# Shaping an antibody against a PqqD family protein

The target is a PqqD family protein from Microbacterium: MSIGVAPSVGVEIADDAVYAAALPDGPIIVLRDSAQLIWQEAVGRERDQAIAAIAGLTGEAEGAISGPFHAFVDELVALGLLRED

The starting antibody Fv, with heavy (HC) and light (LC) chains each numbered sequentially: VH: QVQLVQSGGEVKKPGASVKVSCKASGYTFSTAFVSWVRQAPGQGLEWMGWIIEKLRTTNYEQKFQGRVTMTTDTSTGTAYMELRSLTSDDTAVYYCARDDEGEIGIDYLGNYGVWGQGTTVTVSS VL: DIQLTQSPDSLAVSLGERATINCKSSQSLSYSSPGKYFLAWYQQKPGQPPKLLIYWASTRQSGVPDRFSGSGSGTDFTLTISSLQAEDVAVYYCQQALDQTLTFGGGTKVDIK

Computed backbone of the complex, before any changes:
């Protein structure tokens, strides 16, 4: 199952943050630092592929990334900002 | 640890304007929302609006539309709220607020974990 | 706009007893299903800014004592203080964050009986 931006969610990616909003009047979040990295590597990938990409970029072990990664995706799906197909 | 430090109290006459500042202190410079909330004496909390500083996007409560301007100065980490055409009904404590910074770096609109100390604005003839 | 109605306006509770505060919204505070309910609770003591207690209806803010809990779903939400302490005397506000026009309830004053 691939991670994607949920329907009717607007995204703007800036140098120092990702801005995501459920349109037209839904929740808005700002993602910085680790959250920005996770979003940018997750969208368009399956969870395992995203974890591997983050591990490659950061030098961290996949085992150390897996828990926080899954929590992040689960939370943003619950907020209606991400979905998995 | 983020703190929000607001400008000092002000006394204004009806018809004047007031501009309240809200500066993030500590090591954190915000790229997130800054919201403004006021409280008249003995009354509840009233949301006035917010600004997303990097996107230069604002949203004002309808009753303030046309009278309020919210801005930021990213070089100083300072947000401003200007309220024009003051009446005695505008006498209140004015707060800035935002989400606190989480370990992972997510800021949610409307989760006001950090508040300024408040700025008392008194409008009297 | 989404309107929030708190009840009661005030209550007095004996030290160590349970305090219950209700907040009713004019519409559901869930954006998605299943999903989060965008309802927060704040505590405000005289001369102080509000302090966030609970967000997303039931998630306790860091540093908030376990005696504070939030519950509810849809349009009906509750803040519970399981064992009222002297330092809990304050006004409590609910606040919705579902839409981008953030609304507060009218407040509930809690005193020790």
């Amino acid at each position: 199952m691939s991670i994607g931006v949920a329907p009717s969610v607007g995204v703007e990616i800036a140098d120092d943050a990702v801005y995501a909003a459920a349109l037209p009047d839904g929740p808005i979040i700002v993602l910085r630092d680790s959250a920005q990295l996770i979003w940018q590597e997750a969208v368009g990938r399956e969870r395992d592929q995203a974890i591997a990409a983050i591990a490659g970029l950061t030098g961290e072990a996949e085992g150390a990334i897996s828990g926080p990664f899954h929590a992040f995706v689960d939370e943003l799906v619950a907020l209606g900002l991400l979905r998995e197909d | 640890q983020v703190q929000l430090v607001q400008s000092g109290g002000e006394v204004k006459k009806p018809g004047a304007s007031v501009k309240v500042s809200c500066k993030a202190s500590g090591y954190t410079f915000s790229t997130a929302f800054v919201s403004w909330v006021r409280q008249a004496p003995g009354q509840g909390l009233e949301w006035m609006g917010w600004i997303i500083e990097k996107l230069r996007t604002t949203n004002y409560e309808q009753k303030f539309q046309g009278r309020v301007t919210m801005t930021t100065d990213t070089s100083t980490g300072t947000a401003y709220m200007e309220l024009r055409s003051l009446t005695s009904d505008d006498t209140a404590v004015y707060y800035c607020a935002r989400d606190d910074e989480g370990e992972i770096g997510i800021d949610y609109l409307g989760n006001y974990g950090v508040w300024g100390q408040g700025t008392t604005v008194t409008v009297s003839s | 706009d989404i309107q929030l109605t708190q009840s009661p306006d005030s209550l007095a509770v004996s030290l160590g007893e349970r305090a219950t505060i209700n907040c009713k919204s004019s519409q559901s505070l869930s954006y998605s299903s299943p999903g989060k309910y965008f309802l927060a609770w704040y505590q405000q003591k005289p001369g102080q800014p509000p302090k966030l207690l609970i967000y997303w209806a039931s998630t306790r803010q860091s540093g908030v004592p376990d005696r504070f809990s939030g519950s509810g779903s849809g349009t009906d939400f509750t803040l519970t203080i399981s064992s009222l302490q002297a330092e809990d005397v304050a006004v409590y506000y609910c606040q919705q964050a579902l839409d981008q026009t953030l609304t507060f309830g009218g407040g509930t004053k809690v005193d020790i009986k």

All structures, and all verdicts on whether binding rises, falls or holds, are computed rather than measured.

## Around target Y19, I28 and R32

The first step makes two replacements: A to V at HC position 32, which grazes target V30, and L to I at HC 55, which lies against target E12 and Y19. Applied to the starting design, the pair is predicted to be binding-neutral and is not kept. The valine reaches target R32 and the isoleucine retains only Y19, perhaps an even trade.

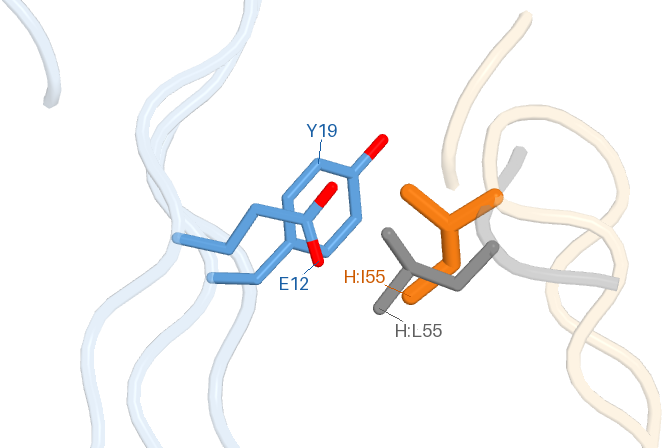
L to I at HC 55 beside target E12 and Y19, with the old side chain gray, the new one orange and target residues blue. The close-ups each come from a single predicted structure, whose polar contacts are dashed; the discussion ignores those that don't recur across predictions.

Next come A to G at HC 32 and L to K at HC 109, whose leucine covers target I28 and hydrogen-bonds to it, backbone to backbone. My guess, from the modelling, is that this weakens binding greatly. The lysine keeps those contacts and adds target V30, but a charge probably sits badly on such a greasy patch. The glycine may also loosen its loop.

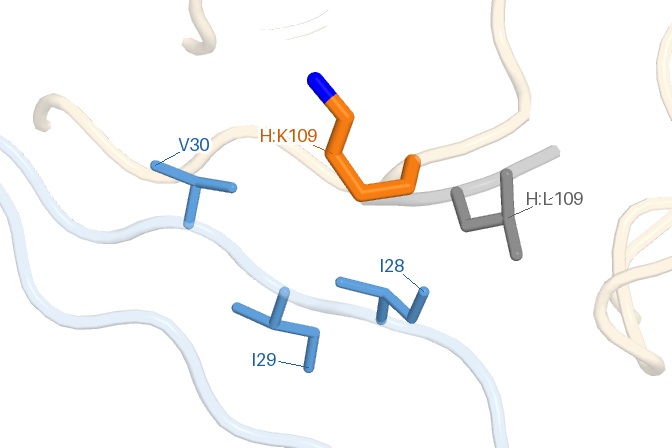
L to K at HC 109, with target I28, I29 and V30.

W to R at LC 56, which rests on target E75 and L79, comes with L to M at LC 98, which skims target D25 to P27. The variant is predicted to be less able to bind. The arginine forms a salt bridge with E75 and the methionine settles against P27, but these may not repay the loss of a broad ring over L79.

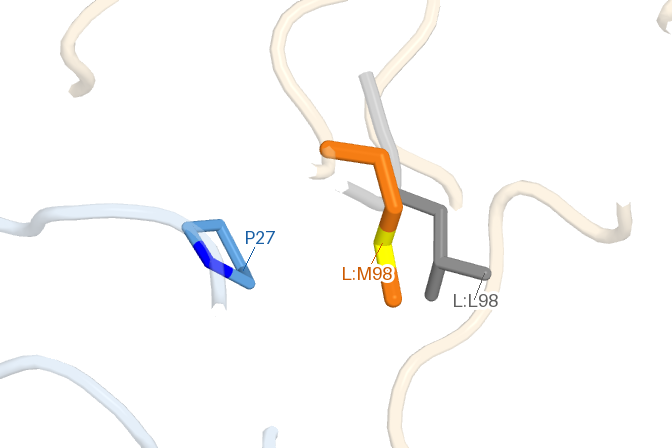
L to M at LC 98, with target P27.

D to E at HC 107, whose backbone pairs with target V30, accompanies L to Y at HC 109, over target I28. The predicted consequence is weakened binding. Both backbone bonds survive, and the glutamate adds a salt bridge to target R32, so the contacts do not explain the loss.

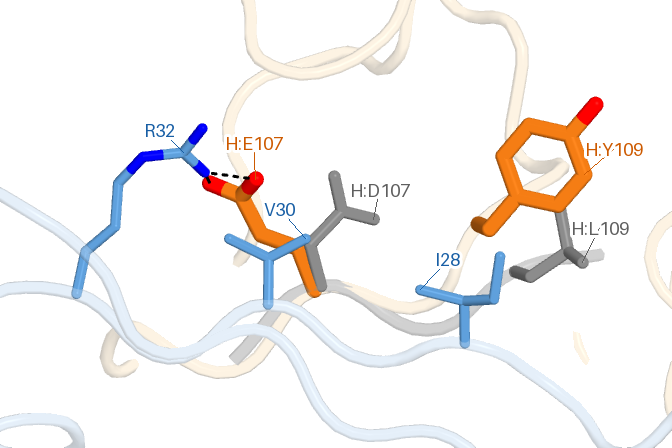
D to E at HC 107 and L to Y at HC 109, with target I28, V30 and R32.

Now A to Y at HC 32, at the fringe of target V30, joins D to S at LC 99, which brushes target D25. Here the computed binding improves, and both replacements enter the working design. The tyrosine lies against target R32, while the serine hydrogen-bonds to D25. Removing an acid from beside another acid plausibly helps, though the credit cannot be divided.

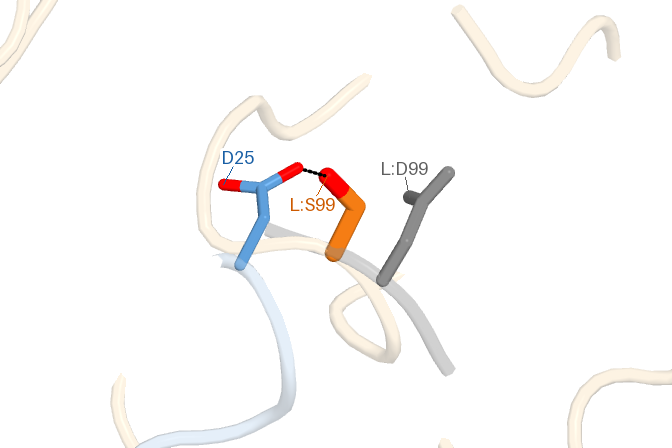
D to S at LC 99, with target D25.

The following step puts Y to D at HC 32, against target R32, and G to Y at HC 105, whose backbone bonds to the same arginine. Predicted affinity is preserved, and the working design stays as it is. The aspartate lands near the like charge of target D16, and the new tyrosine loses the backbone bond. A salt bridge appearing between HC D99 and R32 may compensate.

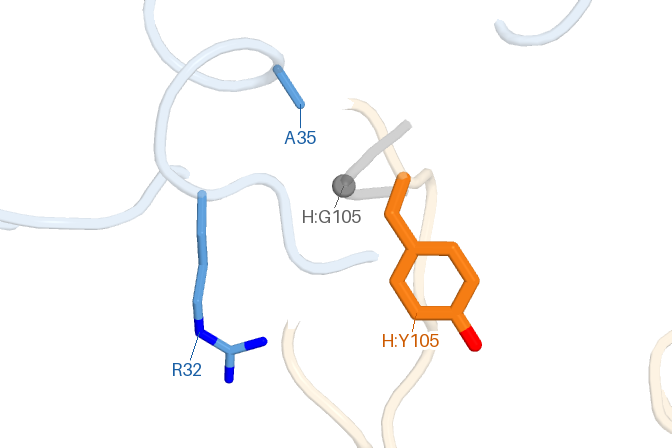
G to Y at HC 105, with target R32 and A35.

## The target's helical face and P27

HC I106 nestles among target L31, F72, E75 and L76, while LC K36 meets L79 and forms a salt bridge with E75. Applied to the working design, I to V at HC 106 with K to H at LC 36 is computed to be binding-neutral and is not kept. The valine retains L31 and F72, and the histidine still touches E75 and L79. The salt bridge is apparently dispensable.

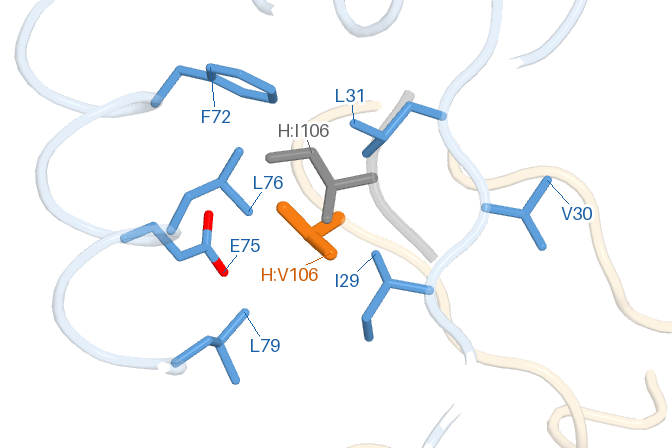
I to V at HC 106, with target L31, F72, E75 and L76.

P to K at LC 34, which has no stable contact, is paired with F to V at LC 38, which spans target P27 and L79. My reading of the prediction is that this weakens binding. The lysine reaches target A78, but the valine leaves L79 and hardly meets P27. It is probably too short to cover that hydrophobic surface.

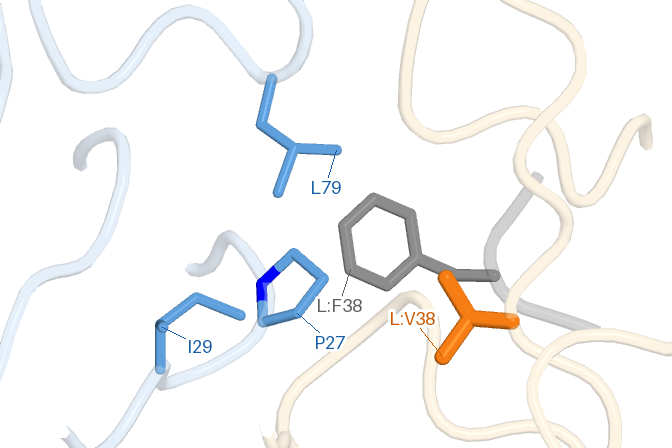
F to V at LC 38, with target P27, I29 and L79.

Next are Y to F at HC 108, only lightly in touch with target I28 and I29, and Y to V at LC 31, against target A22, P27 and G80. This variant is predicted to be better able to bind, and it becomes the working design. The phenylalanine sits firmly against I29, perhaps more easily without a hydroxyl to accommodate. The valine makes the same contacts as its predecessor with less bulk.

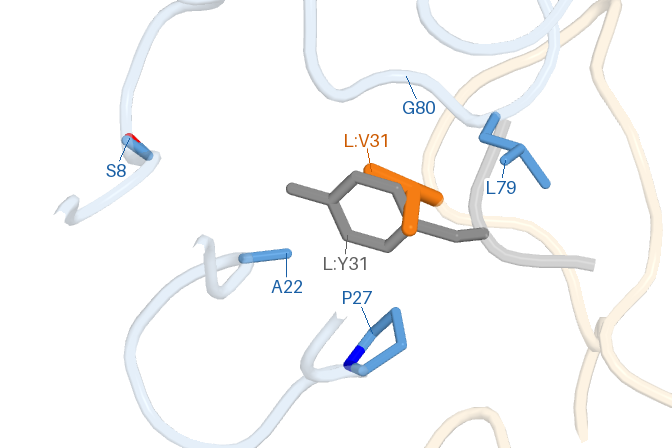
Y to V at LC 31, with target A22, P27 and G80.

## The surfaces of target Y19 and I28

L to V at HC 55, on target Y19, comes with L to M at HC 109, on target I28. The expected consequence is weakened binding. The valine keeps Y19 and adds target E12, and the methionine reproduces the leucine's contacts. Farther off, LC V31 loses target A22 and G80, but nothing at the replaced positions clearly accounts for the result.

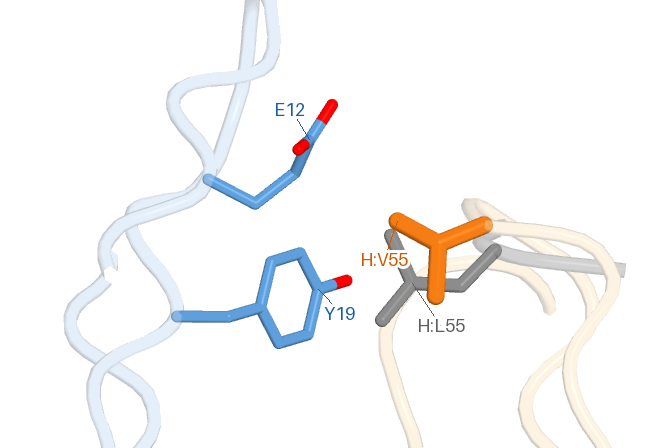
L to V at HC 55, with target E12 and Y19.

L to Y at HC 109, over target I28, is now combined with A to Y at LC 97, which grazes target P27. In the model, binding suffers. Neither ring finds a new partner, and HC I104 and I106 lose touch with target E75. The added bulk may shift the loops.

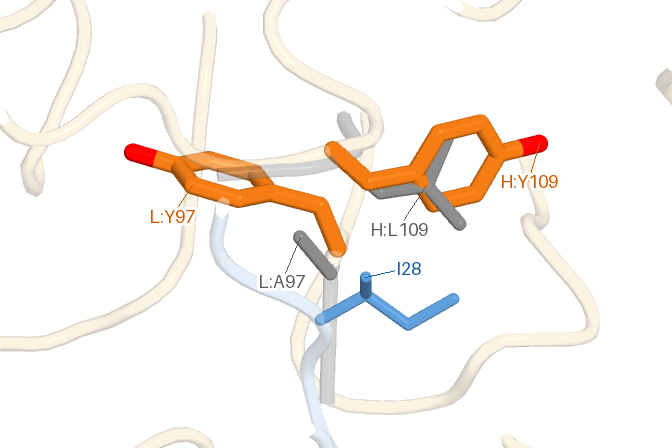
L to Y at HC 109 and A to Y at LC 97, with target I28.

HC K54 lies along target A14 and Y19 and forms salt bridges with D15 and D16, whereas LC P34 has no lasting partner. Where K to R at HC 54 and P to S at LC 34 are made, predicted affinity climbs, and both are carried forward. The arginine keeps A14, Y19 and the bridge to D16. The serine touches target A78 and hydrogen-bonds to its backbone, which proline cannot do, so it may anchor this loop to the helix.

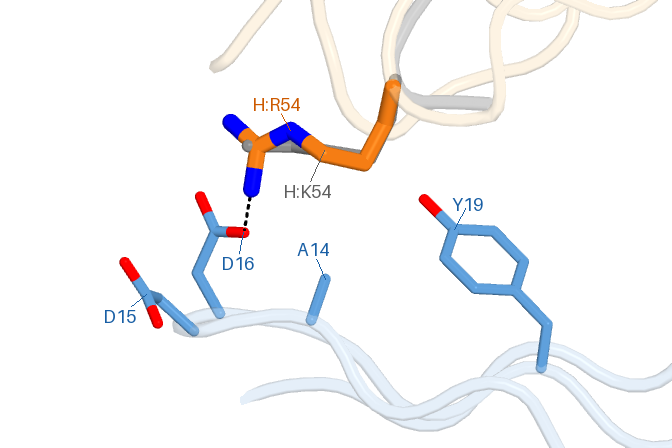
K to R at HC 54, with target A14, D15, D16 and Y19.

## The light chain at target P24 to I28

LC Q100 lies against target D25 and I28, bonding to D25 through its own backbone and to the backbone of G26. Applied to the working design, Q to R at LC 100, with Y to N at the noncontacting LC 37, is predicted to disfavor binding strongly. The arginine bonds to the backbones of target P24 and G26, but loses the D25 bond and forms no salt bridge. The asparagine remains out of contact, so any effect of its own is presumably indirect.

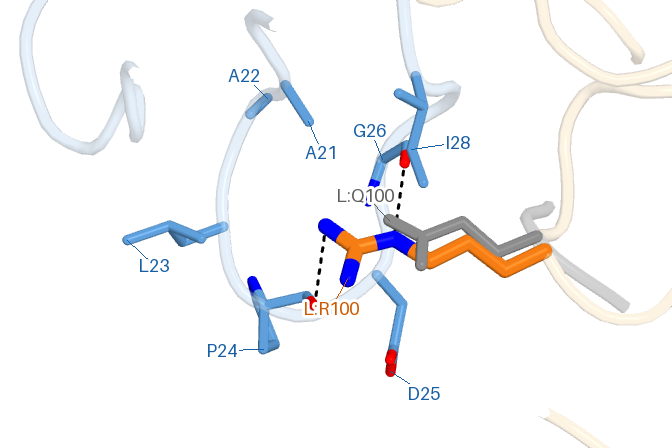
Q to R at LC 100, with target P24, D25, G26 and I28.

V to Y at LC 31, which now touches only target P27, goes with Q to A at LC 61, which has no persistent contact. My guess, going by the computation, is that this weakens binding sharply. The tyrosine adds target A22 and L79, yet HC R54 loses its bridge to target D16 and HC F33 leaves V30. The larger ring may nudge the whole antibody.

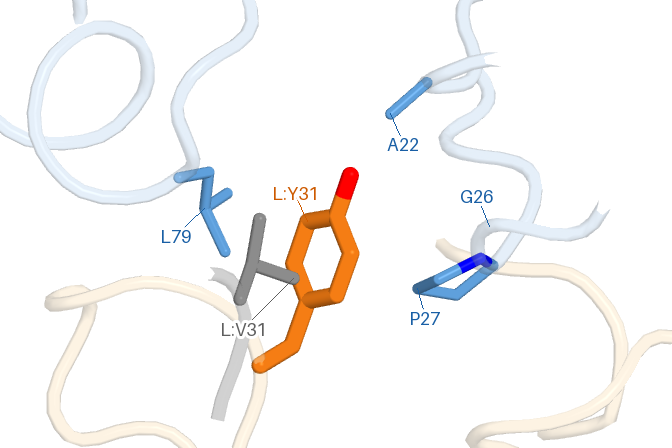
V to Y at LC 31, with target A22, P27 and L79.

Q to R at LC 100, beside target D25, G26 and I28, returns with S to G at LC 32, currently without a steady partner. The variant is expected to be less able to bind. The glycine makes no stable contact, and the arginine again trades the D25 bond for one to target P24. Two losses with different companions suggest that glutamine fits this loop better.

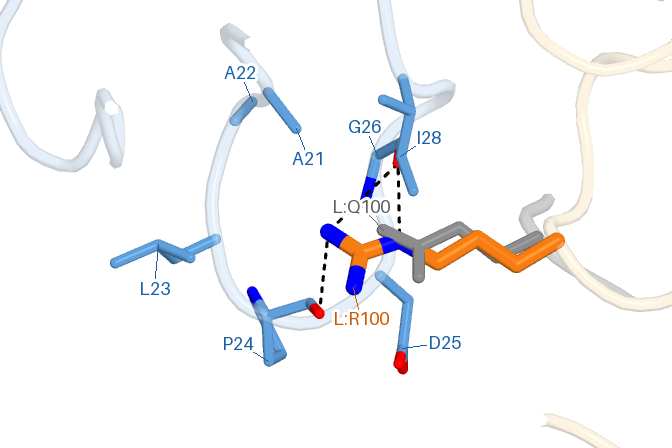
Q to R at LC 100, with target P24, D25, G26 and I28.

## The CDR1 and CDR2 loops

T to F at HC 31, which touches target A17 and hydrogen-bonds to Y19 and R32, accompanies L to W at HC 55, on Y19. The predicted consequence is greatly weakened binding. The phenylalanine keeps the backbone bonds, but loses the side-chain bond to R32 and exchanges A17 for target D16. The tryptophan adds target E12, while HC R54 comes off Y19, which hints at crowding.

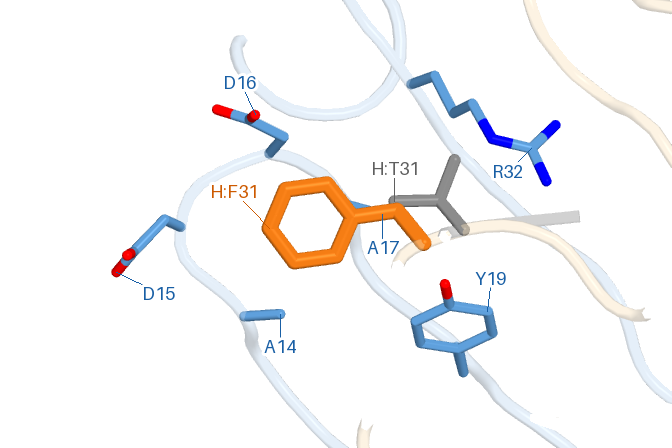
T to F at HC 31, with target D16, A17, Y19 and R32.

Y to A at HC 32, against target R32, is paired with R to G at HC 56, which has no stable contact. Computed binding suffers badly. The alanine scarcely reaches R32, and the glycine finds no partner. Since aspartate was tolerated at HC 32 earlier, the missing ring may not be the whole explanation; the glycine could also loosen its loop.

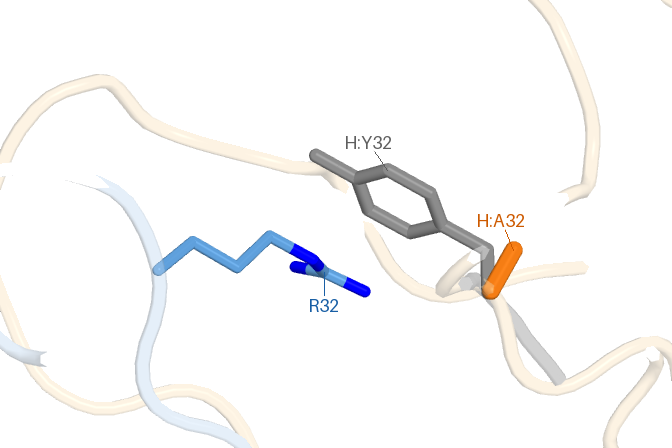
Y to A at HC 32, with target R32.

Where T to I at the noncontacting HC 57 joins V to Y at LC 31, on target P27, predicted affinity slips a long way. The isoleucine stays out of contact. The tyrosine again reaches target L79, while HC R54 leaves target Y19 and HC I106 leaves I29. This second loss on restoring tyrosine supports a preference for the smaller valine.

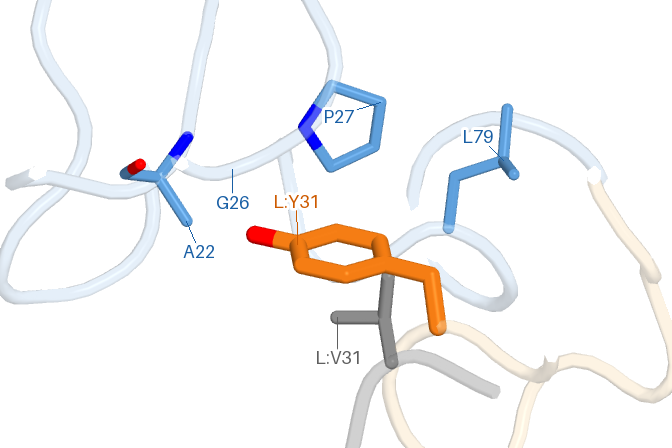
V to Y at LC 31, with target A22, P27 and L79.

## What this target wants

The best design carries HC Y32, R54 and F108 with LC V31, S34 and S99. It is predicted to bind far better than the start, with a confidently modelled interface: VH: QVQLVQSGGEVKKPGASVKVSCKASGYTFSTYFVSWVRQAPGQGLEWMGWIIERLRTTNYEQKFQGRVTMTTDTSTGTAYMELRSLTSDDTAVYYCARDDEGEIGIDFLGNYGVWGQGTTVTVSS VL: DIQLTQSPDSLAVSLGERATINCKSSQSLSVSSSGKYFLAWYQQKPGQPPKLLIYWASTRQSGVPDRFSGSGSGTDFTLTISSLQAEDVAVYYCQQALSQTLTFGGGTKVDIK

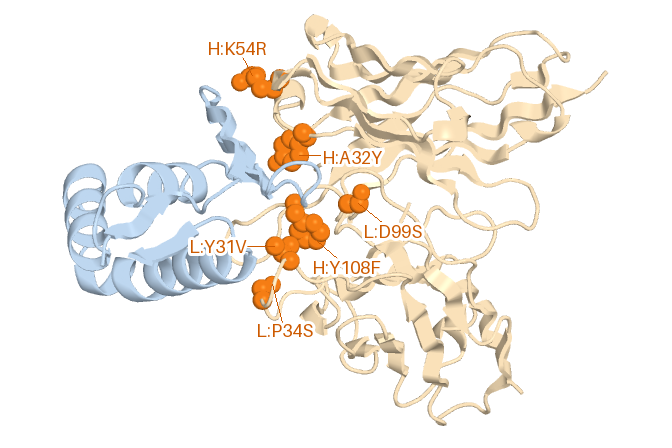
The whole final complex, with the target pale blue, the binder pale orange and side chains that differ from the start as orange spheres.

Because replacements came in pairs, preferences at single positions remain inferences. At the center, the predictions favor backbone pairing of HC D107 and L109 with target V30 and I28, surrounded by hydrophobic side chains. That means leucine at HC 109, phenylalanine at HC 108 against target I29, and isoleucine or valine at HC 106 against L31 and F72.

Around target Y19 and R32, they favor a small hydrogen-bonding threonine at HC 31, tyrosine at HC 32, arginine at HC 54 facing target D16, and a medium aliphatic residue at HC 55. On the light chain, they favor valine at 31 on target P27, an aromatic ring at 38 spanning P27 and L79, and neutral polar residues at 34, 99 and 100 for target A78, D25 and G26.

The predictions argue against charge or extra bulk at HC 109, large rings at HC 31, HC 55 and LC 31, arginine at LC 100, and giving up the rings at LC 38 and 56. An added salt bridge is no assurance of better predicted binding, and a new contact is worth little if others slip to make room for it.